# Designing a minibinder against an RcnB family protein

The target is an RcnB family protein from Pseudomonadota.

Target sequence: MGSYYAPYRNYNYRRLSIGVFLDSMFYGQRYWINDPWQYRLPEAYGPYRWVRYYDDALLVDTYTGEVVDVIYDFFW

Starting minibinder sequence: SSLEDELEARMMALSQAYDAAKRKGRISREVQRLKNELQDAFVDGEDIDLDEFERLVEEILRVVSPENEEFRRKLEEFLEAVRRA

Structure prediction before any mutation:
Amino acid sequence: MGSYYAPYRNYNYRRLSIGVFLDSMFYGQRYWINDPWQYRLPEAYGPYRWVRYYDDALLVDTYTGEVVDVIYDFFW
Amino acid sequence: SSLEDELEARMMALSQAYDAAKRKGRISREVQRLKNELQDAFVDGEDIDLDEFERLVEEILRVVSPENEEFRRKLEEFLEAVRRA
């Protein structure tokens, strides 16, 4: 599993809840989980994308930044 | 470095103001494209490219709607930090 590099050097991990708005720096294309079926993730449609956040997988509404699903400790 | 820490803090504030304006529908596609360029320059750069940051922020300031007061303020604060360096 590749290393994760947050968009800010001084940012510290925090567990994110469904319904929070994620800073757009965190869901740029570099963080997208390419080929989610290989990880057995549900398909994402429209503005939604599965993104990596540390060891978590987030389903983000890329129009608004809202986190609509979270799978904690998905990568390890 | 002190400069990297300051620019990071300013970028975080700028990004939050941008996101708030975007959720209110006050961000044009042109501003969105420019913000993405600034974001990529900030995240991808191993070295700080002050000239590129200055150019991109100046371009955003030229096209952003004046009603985006908080976003404009954060852009100006970032630009000031870049110019002081």
């Amino acid at each position: 599993m590749g290393s994760y590099y947050a968009p800010y050097r001084n940012y510290n991990y925090r567990r994110l809840s469904i319904g929070v708005f994620l800073d757009s720096m965190f869901y740029g294309q570099r963080y997208w989980i390419n080929d989610p079926w290989q990880y057995r993730l549900p398909e994402a449609y429209g503005p939604y994308r599965w993104v990596r956040y540390y060891d978590d997988a987030l389903l983000v509404d890329t129009y608004t930044g809202e986190v609509v699903d979270v799978i904690y400790d998905f990568f390890w | 470095s002190s400069l990297e820490d300051e620019l990071e803090a300013r970028m975080m504030a700028l990004s939050q103001a941008y996101d708030a304006a975007k959720r209110k529908g006050r961000i044009s596609r042109e501003v969105q494209r420019l913000k993405n360029e600034l974001q990529d320059a900030f995240v991808d750069g191993e070295d700080i490219d002050l000239d590129e940051f200055e150019r991109l922020v100046e371009e955003i300031l030229r096209v952003v709607s004046p009603e985006n007061e908080e976003f404009r303020r954060k852009l100006e604060e970032f630009l000031e930090a870049v110019r002081r360096a």

All structures and effects described here are computed, not measured, with each effect coming from a comparison of modelled interfaces.

## Around the target's Y8

The first design makes the change E8Y in the binder's helix 1, and it is predicted to bind far more weakly than the starting sequence. The glutamate lies against the target's Y8, R9 and N10, hydrogen bonding to the backbone of R9 and N10 and to the N10 side chain. With tyrosine, no reliable binding pose emerges. A bulky ring probably cannot replace a carboxylate that accepts hydrogen bonds from this loop.

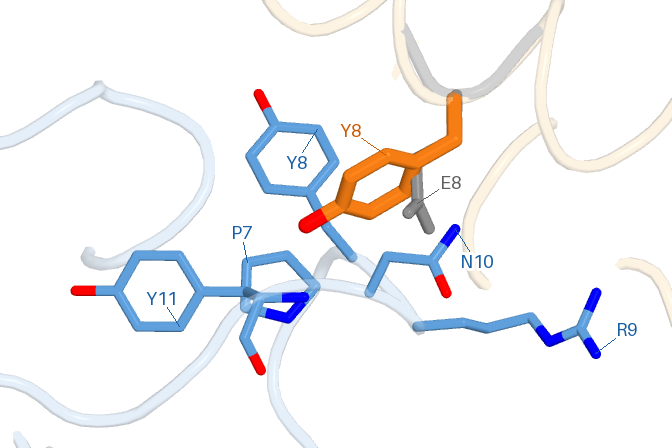
E8Y, overlaid on the earlier design's pose near target Y8, R9 and N10, with the old side chain gray, the new one orange and target residues blue. Only one of the repeated predictions is pictured each time, with dashes for its possible hydrogen bonds; the text goes by what most predictions agree on, which may be fewer bonds.

F42Y, in helix 2, is predicted to bind more tightly. The phenylalanine touches the target's Y8 and M25, whereas the tyrosine rests on M25 alone. Its hydroxyl finds no modelled partner, so the contacts do not explain the gain. This becomes the working design, the best so far and the base for further changes.

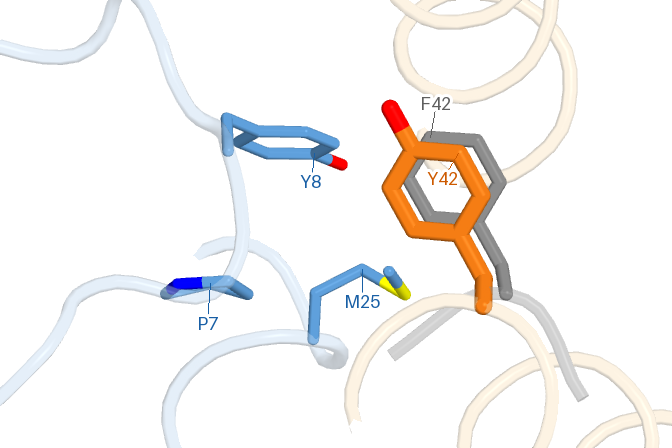
F42Y beside target P7, Y8 and M25.

## The target's R30 and the stretch from D23 to M25

With D44A in helix 2, computed binding is essentially unchanged. The aspartate forms a salt bridge with the target's R30, which alanine only grazes. That bridge appears dispensable, a reminder that an attractive-looking charge pair may contribute little. The working design keeps D44.

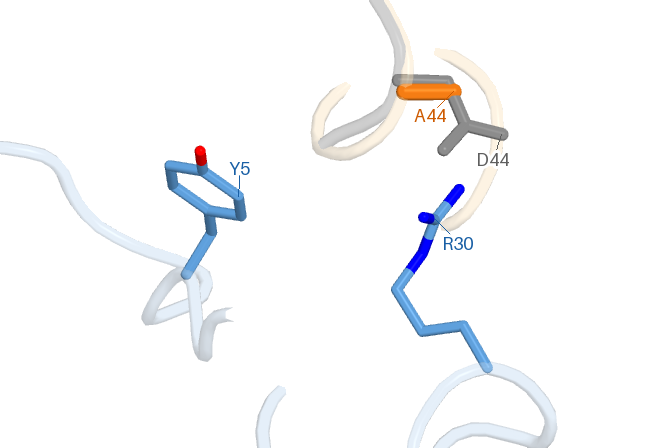
D44A with target Y5 and R30.

The next design pairs S15T with K22R, both in helix 1, and is predicted to stabilize the complex. Serine 15 hydrogen bonds to the target's D23 and S24, while threonine, with its extra methyl group, packs against D23 and M25 instead. Arginine 22 keeps the lysine's hydrogen bond to the target's T62 backbone but gives up its contact with Y63.

Other binder residues adjust. R23 settles against the target's Y63 and bonds to it through its own backbone, and Q39 gains a hydrogen bond to the target's M25 backbone. Binder K35 loses its bond to target S24, and binder D19 no longer sits close to the like charge of target D23. The benefit may come from this wider rearrangement, and neither change can be credited alone. Both enter the working design.

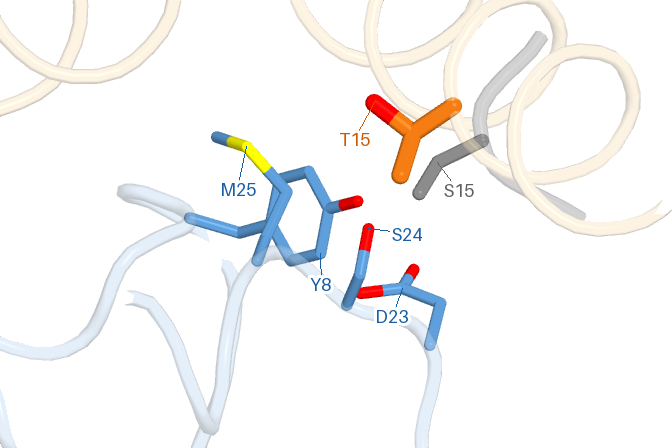
S15T among target Y8, D23, S24 and M25.

V43A, in helix 2, is predicted to diminish binding. Valine touches both P7 and R30 of the target, but the shorter alanine reaches only R30. The branched side chain seems to be useful for its nonpolar contact with the proline ring, and it stays.

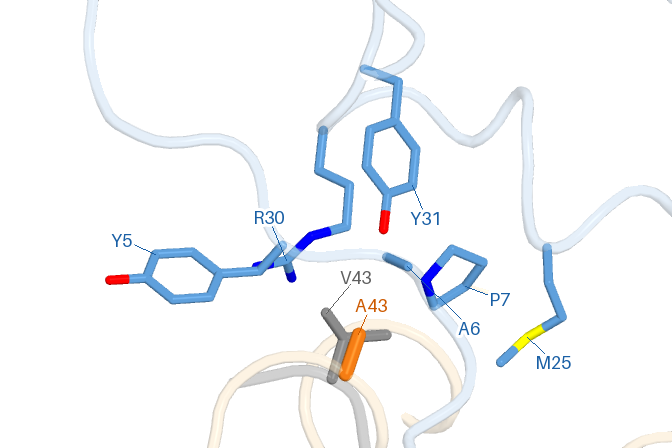
V43A near target P7, M25, R30 and Y31.

Combining D19Y in helix 1 with Y42L in helix 2 is strongly disfavored by the calculation. In the working design, D19 hydrogen bonds to both the backbone and the side chain of the target's S24, and Y42 lies on the target's M25. The variant cannot be placed on the target with any certainty. Losing a compact hydrogen bond acceptor, losing an aromatic ring, or both could be responsible, and neither change is kept.

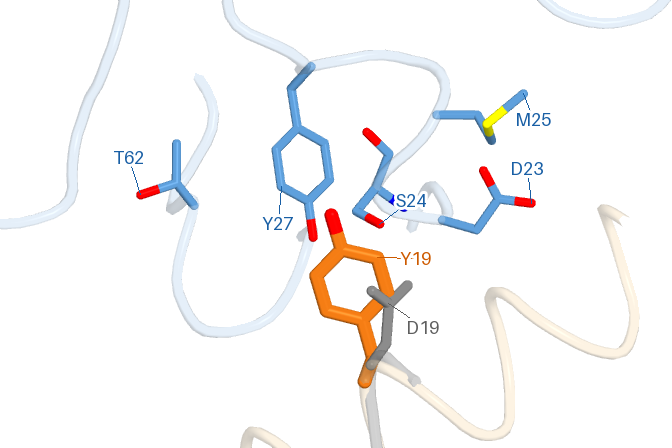
D19Y, overlaid on the earlier design's pose, near target D23, S24, M25 and Y27.

## The target's Y63 loop and R30

Computed binding goes down with R23W in helix 1. The binder's arginine leans on the target's Y63 and hydrogen bonds to it through its backbone. Tryptophan preserves both interactions and also touches T64, so the contacts offer no clear reason for the decline. Arginine's charge or flexibility may matter, and touching more of the target is evidently no guarantee of improvement.

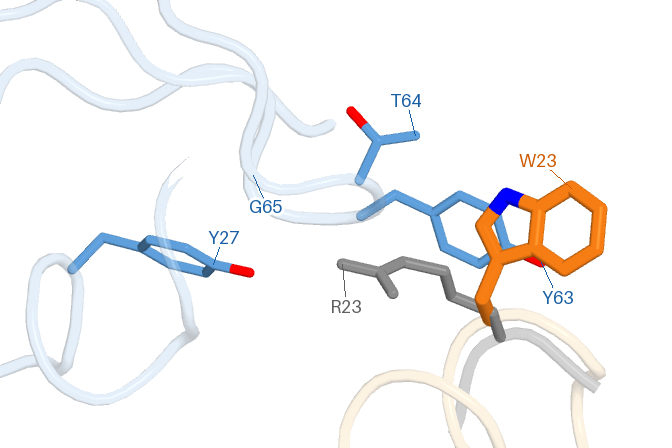
R23W beside target Y27, Y63 and T64.

D40Q, in helix 2, is predicted to destabilize the complex. In the working design, D40 forms a salt bridge with the target's R30, but the neutral glutamine makes no lasting contact with the target. The neighbouring binder residue Q39 also loses its hydrogen bond to the M25 backbone. Unlike the charge at position 44, this one appears to matter, and D40 is retained.

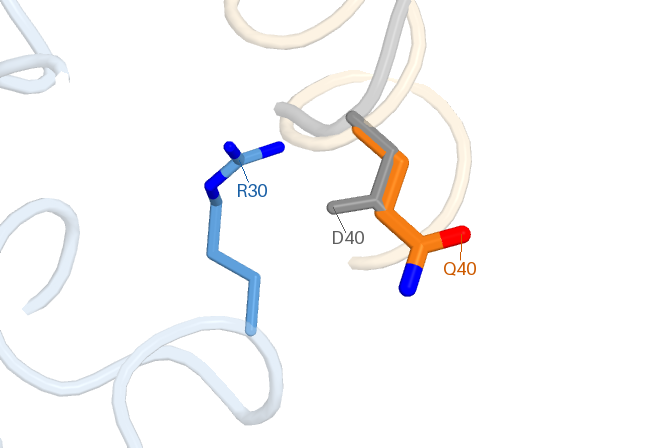
D40Q and target R30.

## The target's loop from P7 to N10 and nearby R30

A design carrying E8L and Q16N, both in helix 1, is predicted to bind more weakly. Leucine 8 still touches the target's Y8 and N10 but cannot make the glutamate's hydrogen bonds, and binder D5 loses its own bond to N10. Position 16 only brushes the target's D23, whether it holds glutamine or asparagine. The contacts make E8L the likelier cause, although the pair does not isolate it.

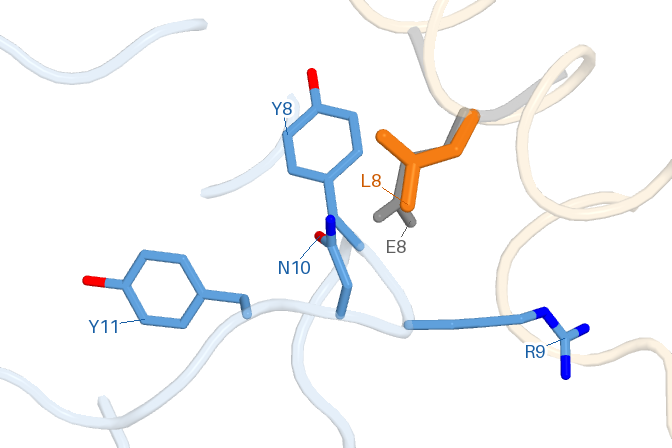
E8L against target Y8, R9, N10 and Y11.

When D5R in helix 1 is combined with V43D in helix 2, computed binding drops sharply. Arginine 5 hydrogen bonds to the target's N10, just as the aspartate does. Aspartate 43 gains a salt bridge with the target's R30 but loses the valine's contact with P7.

Further away, binder R23 leaves the target's Y63 for F21, binder Q39 loses its bond to the M25 backbone, and binder D19 again approaches the negatively charged target D23. The whole binder seems to sit less well despite the new salt bridge, though this design cannot apportion the loss between its changes.

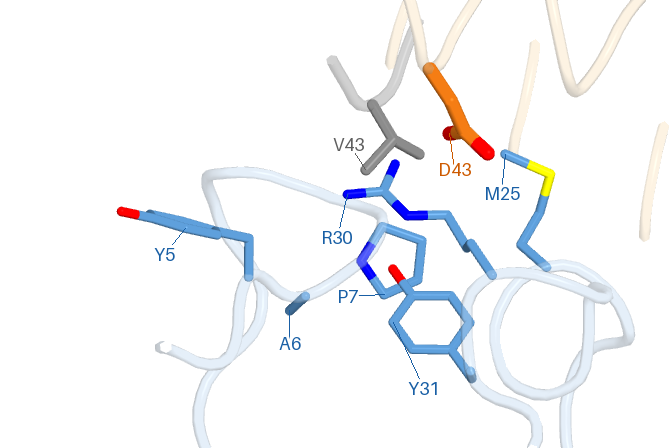
V43D near target P7, M25, R30 and Y31.

D40I is disfavored by the calculation. As with glutamine, the salt bridge to the target's R30 disappears, the new side chain finds no stable partner, and binder Q39 loses its hydrogen bond to the M25 backbone. A polar and a nonpolar replacement thus behave alike, which points to the negative charge as the useful feature at position 40.

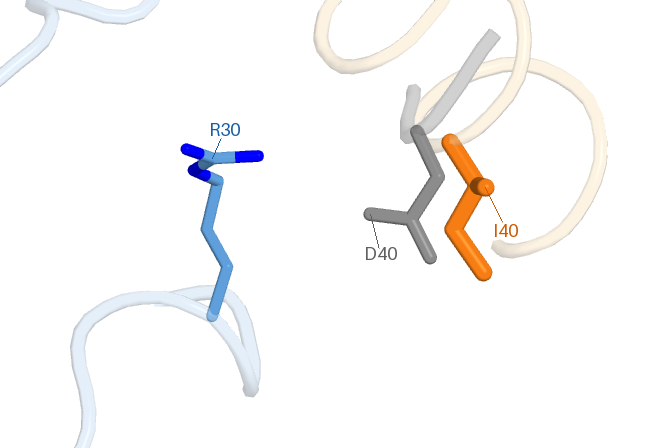
D40I and target R30.

## Positions facing the target's Y63, N10 and P7

R23N is predicted to diminish binding greatly. The arginine's contacts with the target's Y63 give way to a model with no dependable pose. Asparagine may be too short to lie along the tyrosine, but size cannot be the whole story, since the large tryptophan also falls short of arginine. The working design keeps R23.

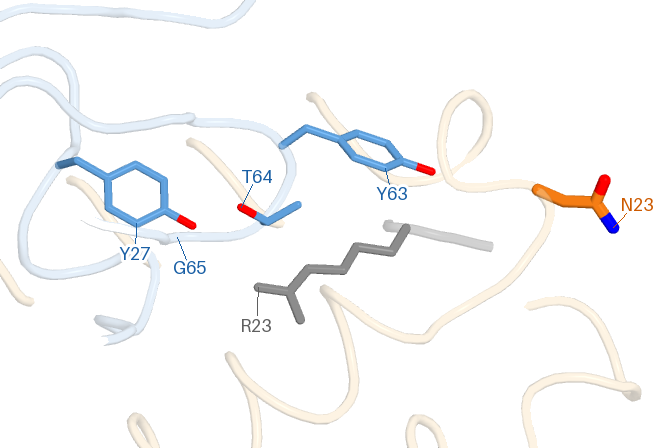
R23N, overlaid on the earlier design's pose, near target Y27, Y63 and T64.

E8Y returns, now in a working design that carries S15T, K22R and F42Y, and it is predicted to destabilize the complex severely. This time there is a pose to inspect. The new tyrosine touches the target's Y8 and N10, and binder M11 and Y42 also gain contact with the target's Y8. However, the glutamate's hydrogen bonds to R9 and N10 are all gone, and the added packing apparently cannot make up for them.

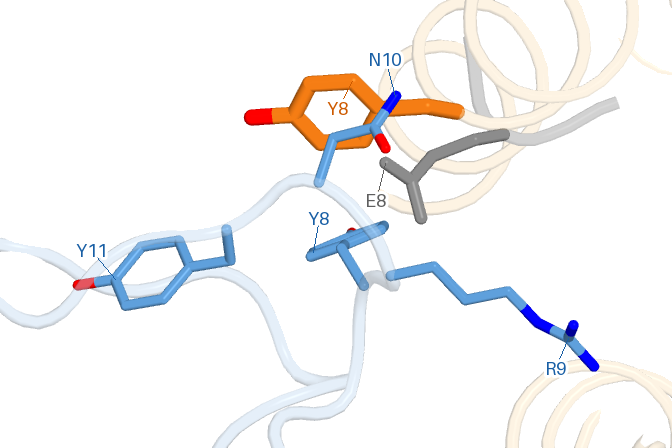
E8Y against target Y8, R9, N10 and Y11.

V43E is predicted to bind much more weakly. The glutamate touches the target's M25 and R30 and forms a salt bridge with R30, but it leaves P7. Binder R23 lets go of the target's Y63, binder T15 loses contact with target D23, and binder D19 moves near that same acidic residue.

This single change reproduces much of the pattern seen with D5R and V43D, suggesting that an acid at position 43 is enough to unsettle the interface. Alanine, aspartate and glutamate all lose the P7 contact that valine provides.

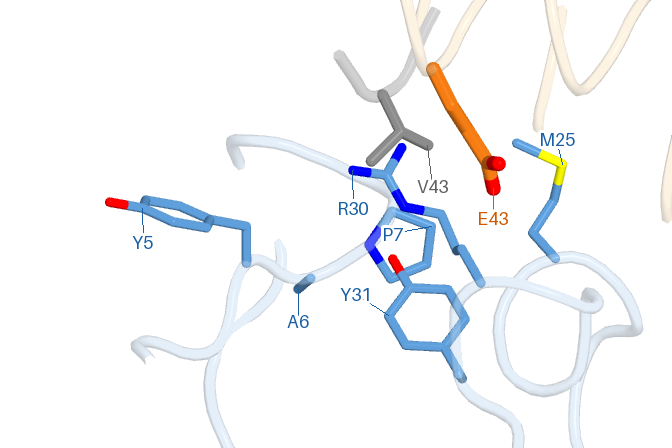
V43E near target P7, M25, R30 and Y31.

## Helix 1 against the target's loops

With E8I and R23L together, computed binding falls steeply. These changes remove the glutamate that hydrogen bonds to the target's R9 and N10 and the arginine that rests on its Y63, and the model finds no convincing pose. Both positions are sensitive in other designs, so either nonpolar replacement could account for the result.

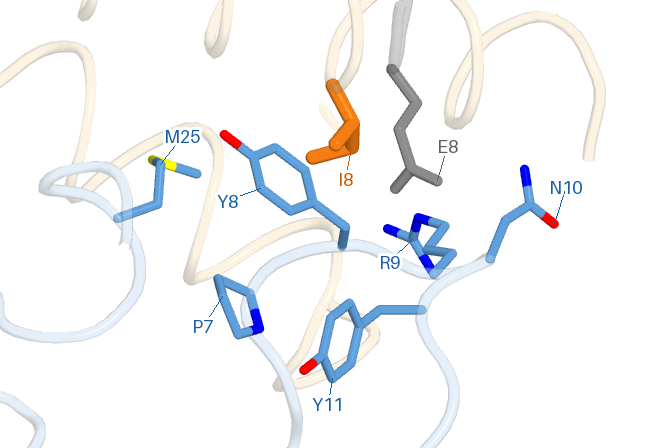
E8I, overlaid on the earlier design's pose, near target Y8, R9 and N10.

E8T is also predicted to diminish binding, though less drastically. Threonine touches only the target's Y8 and makes none of the glutamate's hydrogen bonds. Binder M11 and Y42 pick up contacts with that tyrosine, while binder Q39 loses its bond to the M25 backbone. Polarity alone seems insufficient at position 8, where the glutamate's reach and carboxylate probably both count.

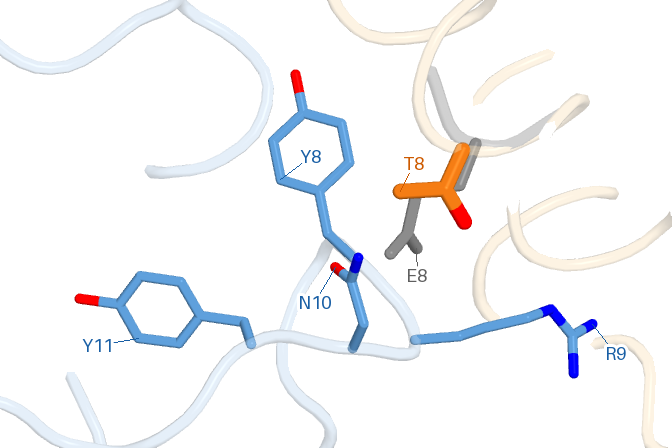
E8T against target Y8, R9, N10 and Y11.

## The target's G28 and Q29

N36E, in helix 2, is predicted to boost binding. The asparagine has no consistent contact with the target, whereas the longer glutamate lies against G28 and Q29 and hydrogen bonds to the Q29 backbone. It likely helps by adding an attachment point at a previously unused position, much as binder E8 engages backbone elsewhere. The change joins the working design.

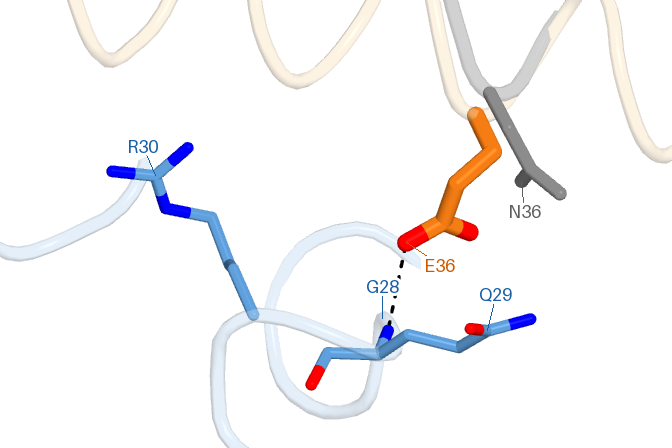
N36E beside target G28, Q29 and R30.

## The assembled interface

The best design overall carries S15T, K22R, N36E and F42Y. It is predicted to bind far more tightly than the starting minibinder, and its interface is modelled with confidence.

Final sequence: SSLEDELEARMMALTQAYDAARRKGRISREVQRLKEELQDAYVDGEDIDLDEFERLVEEILRVVSPENEEFRRKLEEFLEAVRRA

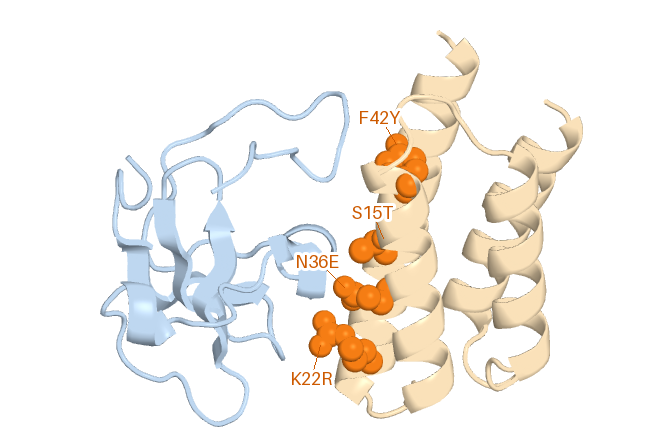
The whole final complex, with the target pale blue, the binder pale orange and the side chains that differ from the start as orange spheres.

## What this target wants from a binder

On helix 1, the predictions favor a glutamate at position 8 to hydrogen bond with the target's R9 and N10, and an arginine at position 23 beside the target's Y63 and T64. They favor threonine 15 and arginine 22 as a pair, the first against target D23 and M25 and the second bonding to target Y27 and the T62 backbone. Binder D19 bonds to the target's S24 and looks worth keeping, although it is never changed alone.

On helix 2, the predictions favor a glutamate at position 36 that reaches the target's Q29 backbone, an aspartate at 40 paired with R30, a tyrosine at 42 on M25, and a compact nonpolar valine at 43 against P7 and R30. Position 44 tolerates alanine.

The calculations argue against trading the hydrogen bonds of binder E8 for packing, replacing R23 with tryptophan or asparagine, removing the charge at 40, and shrinking V43 or making it acidic. Charge is favored only in the right place: near the same target arginine, an acid is preferred at position 40, optional at 44 and strongly disfavored at 43.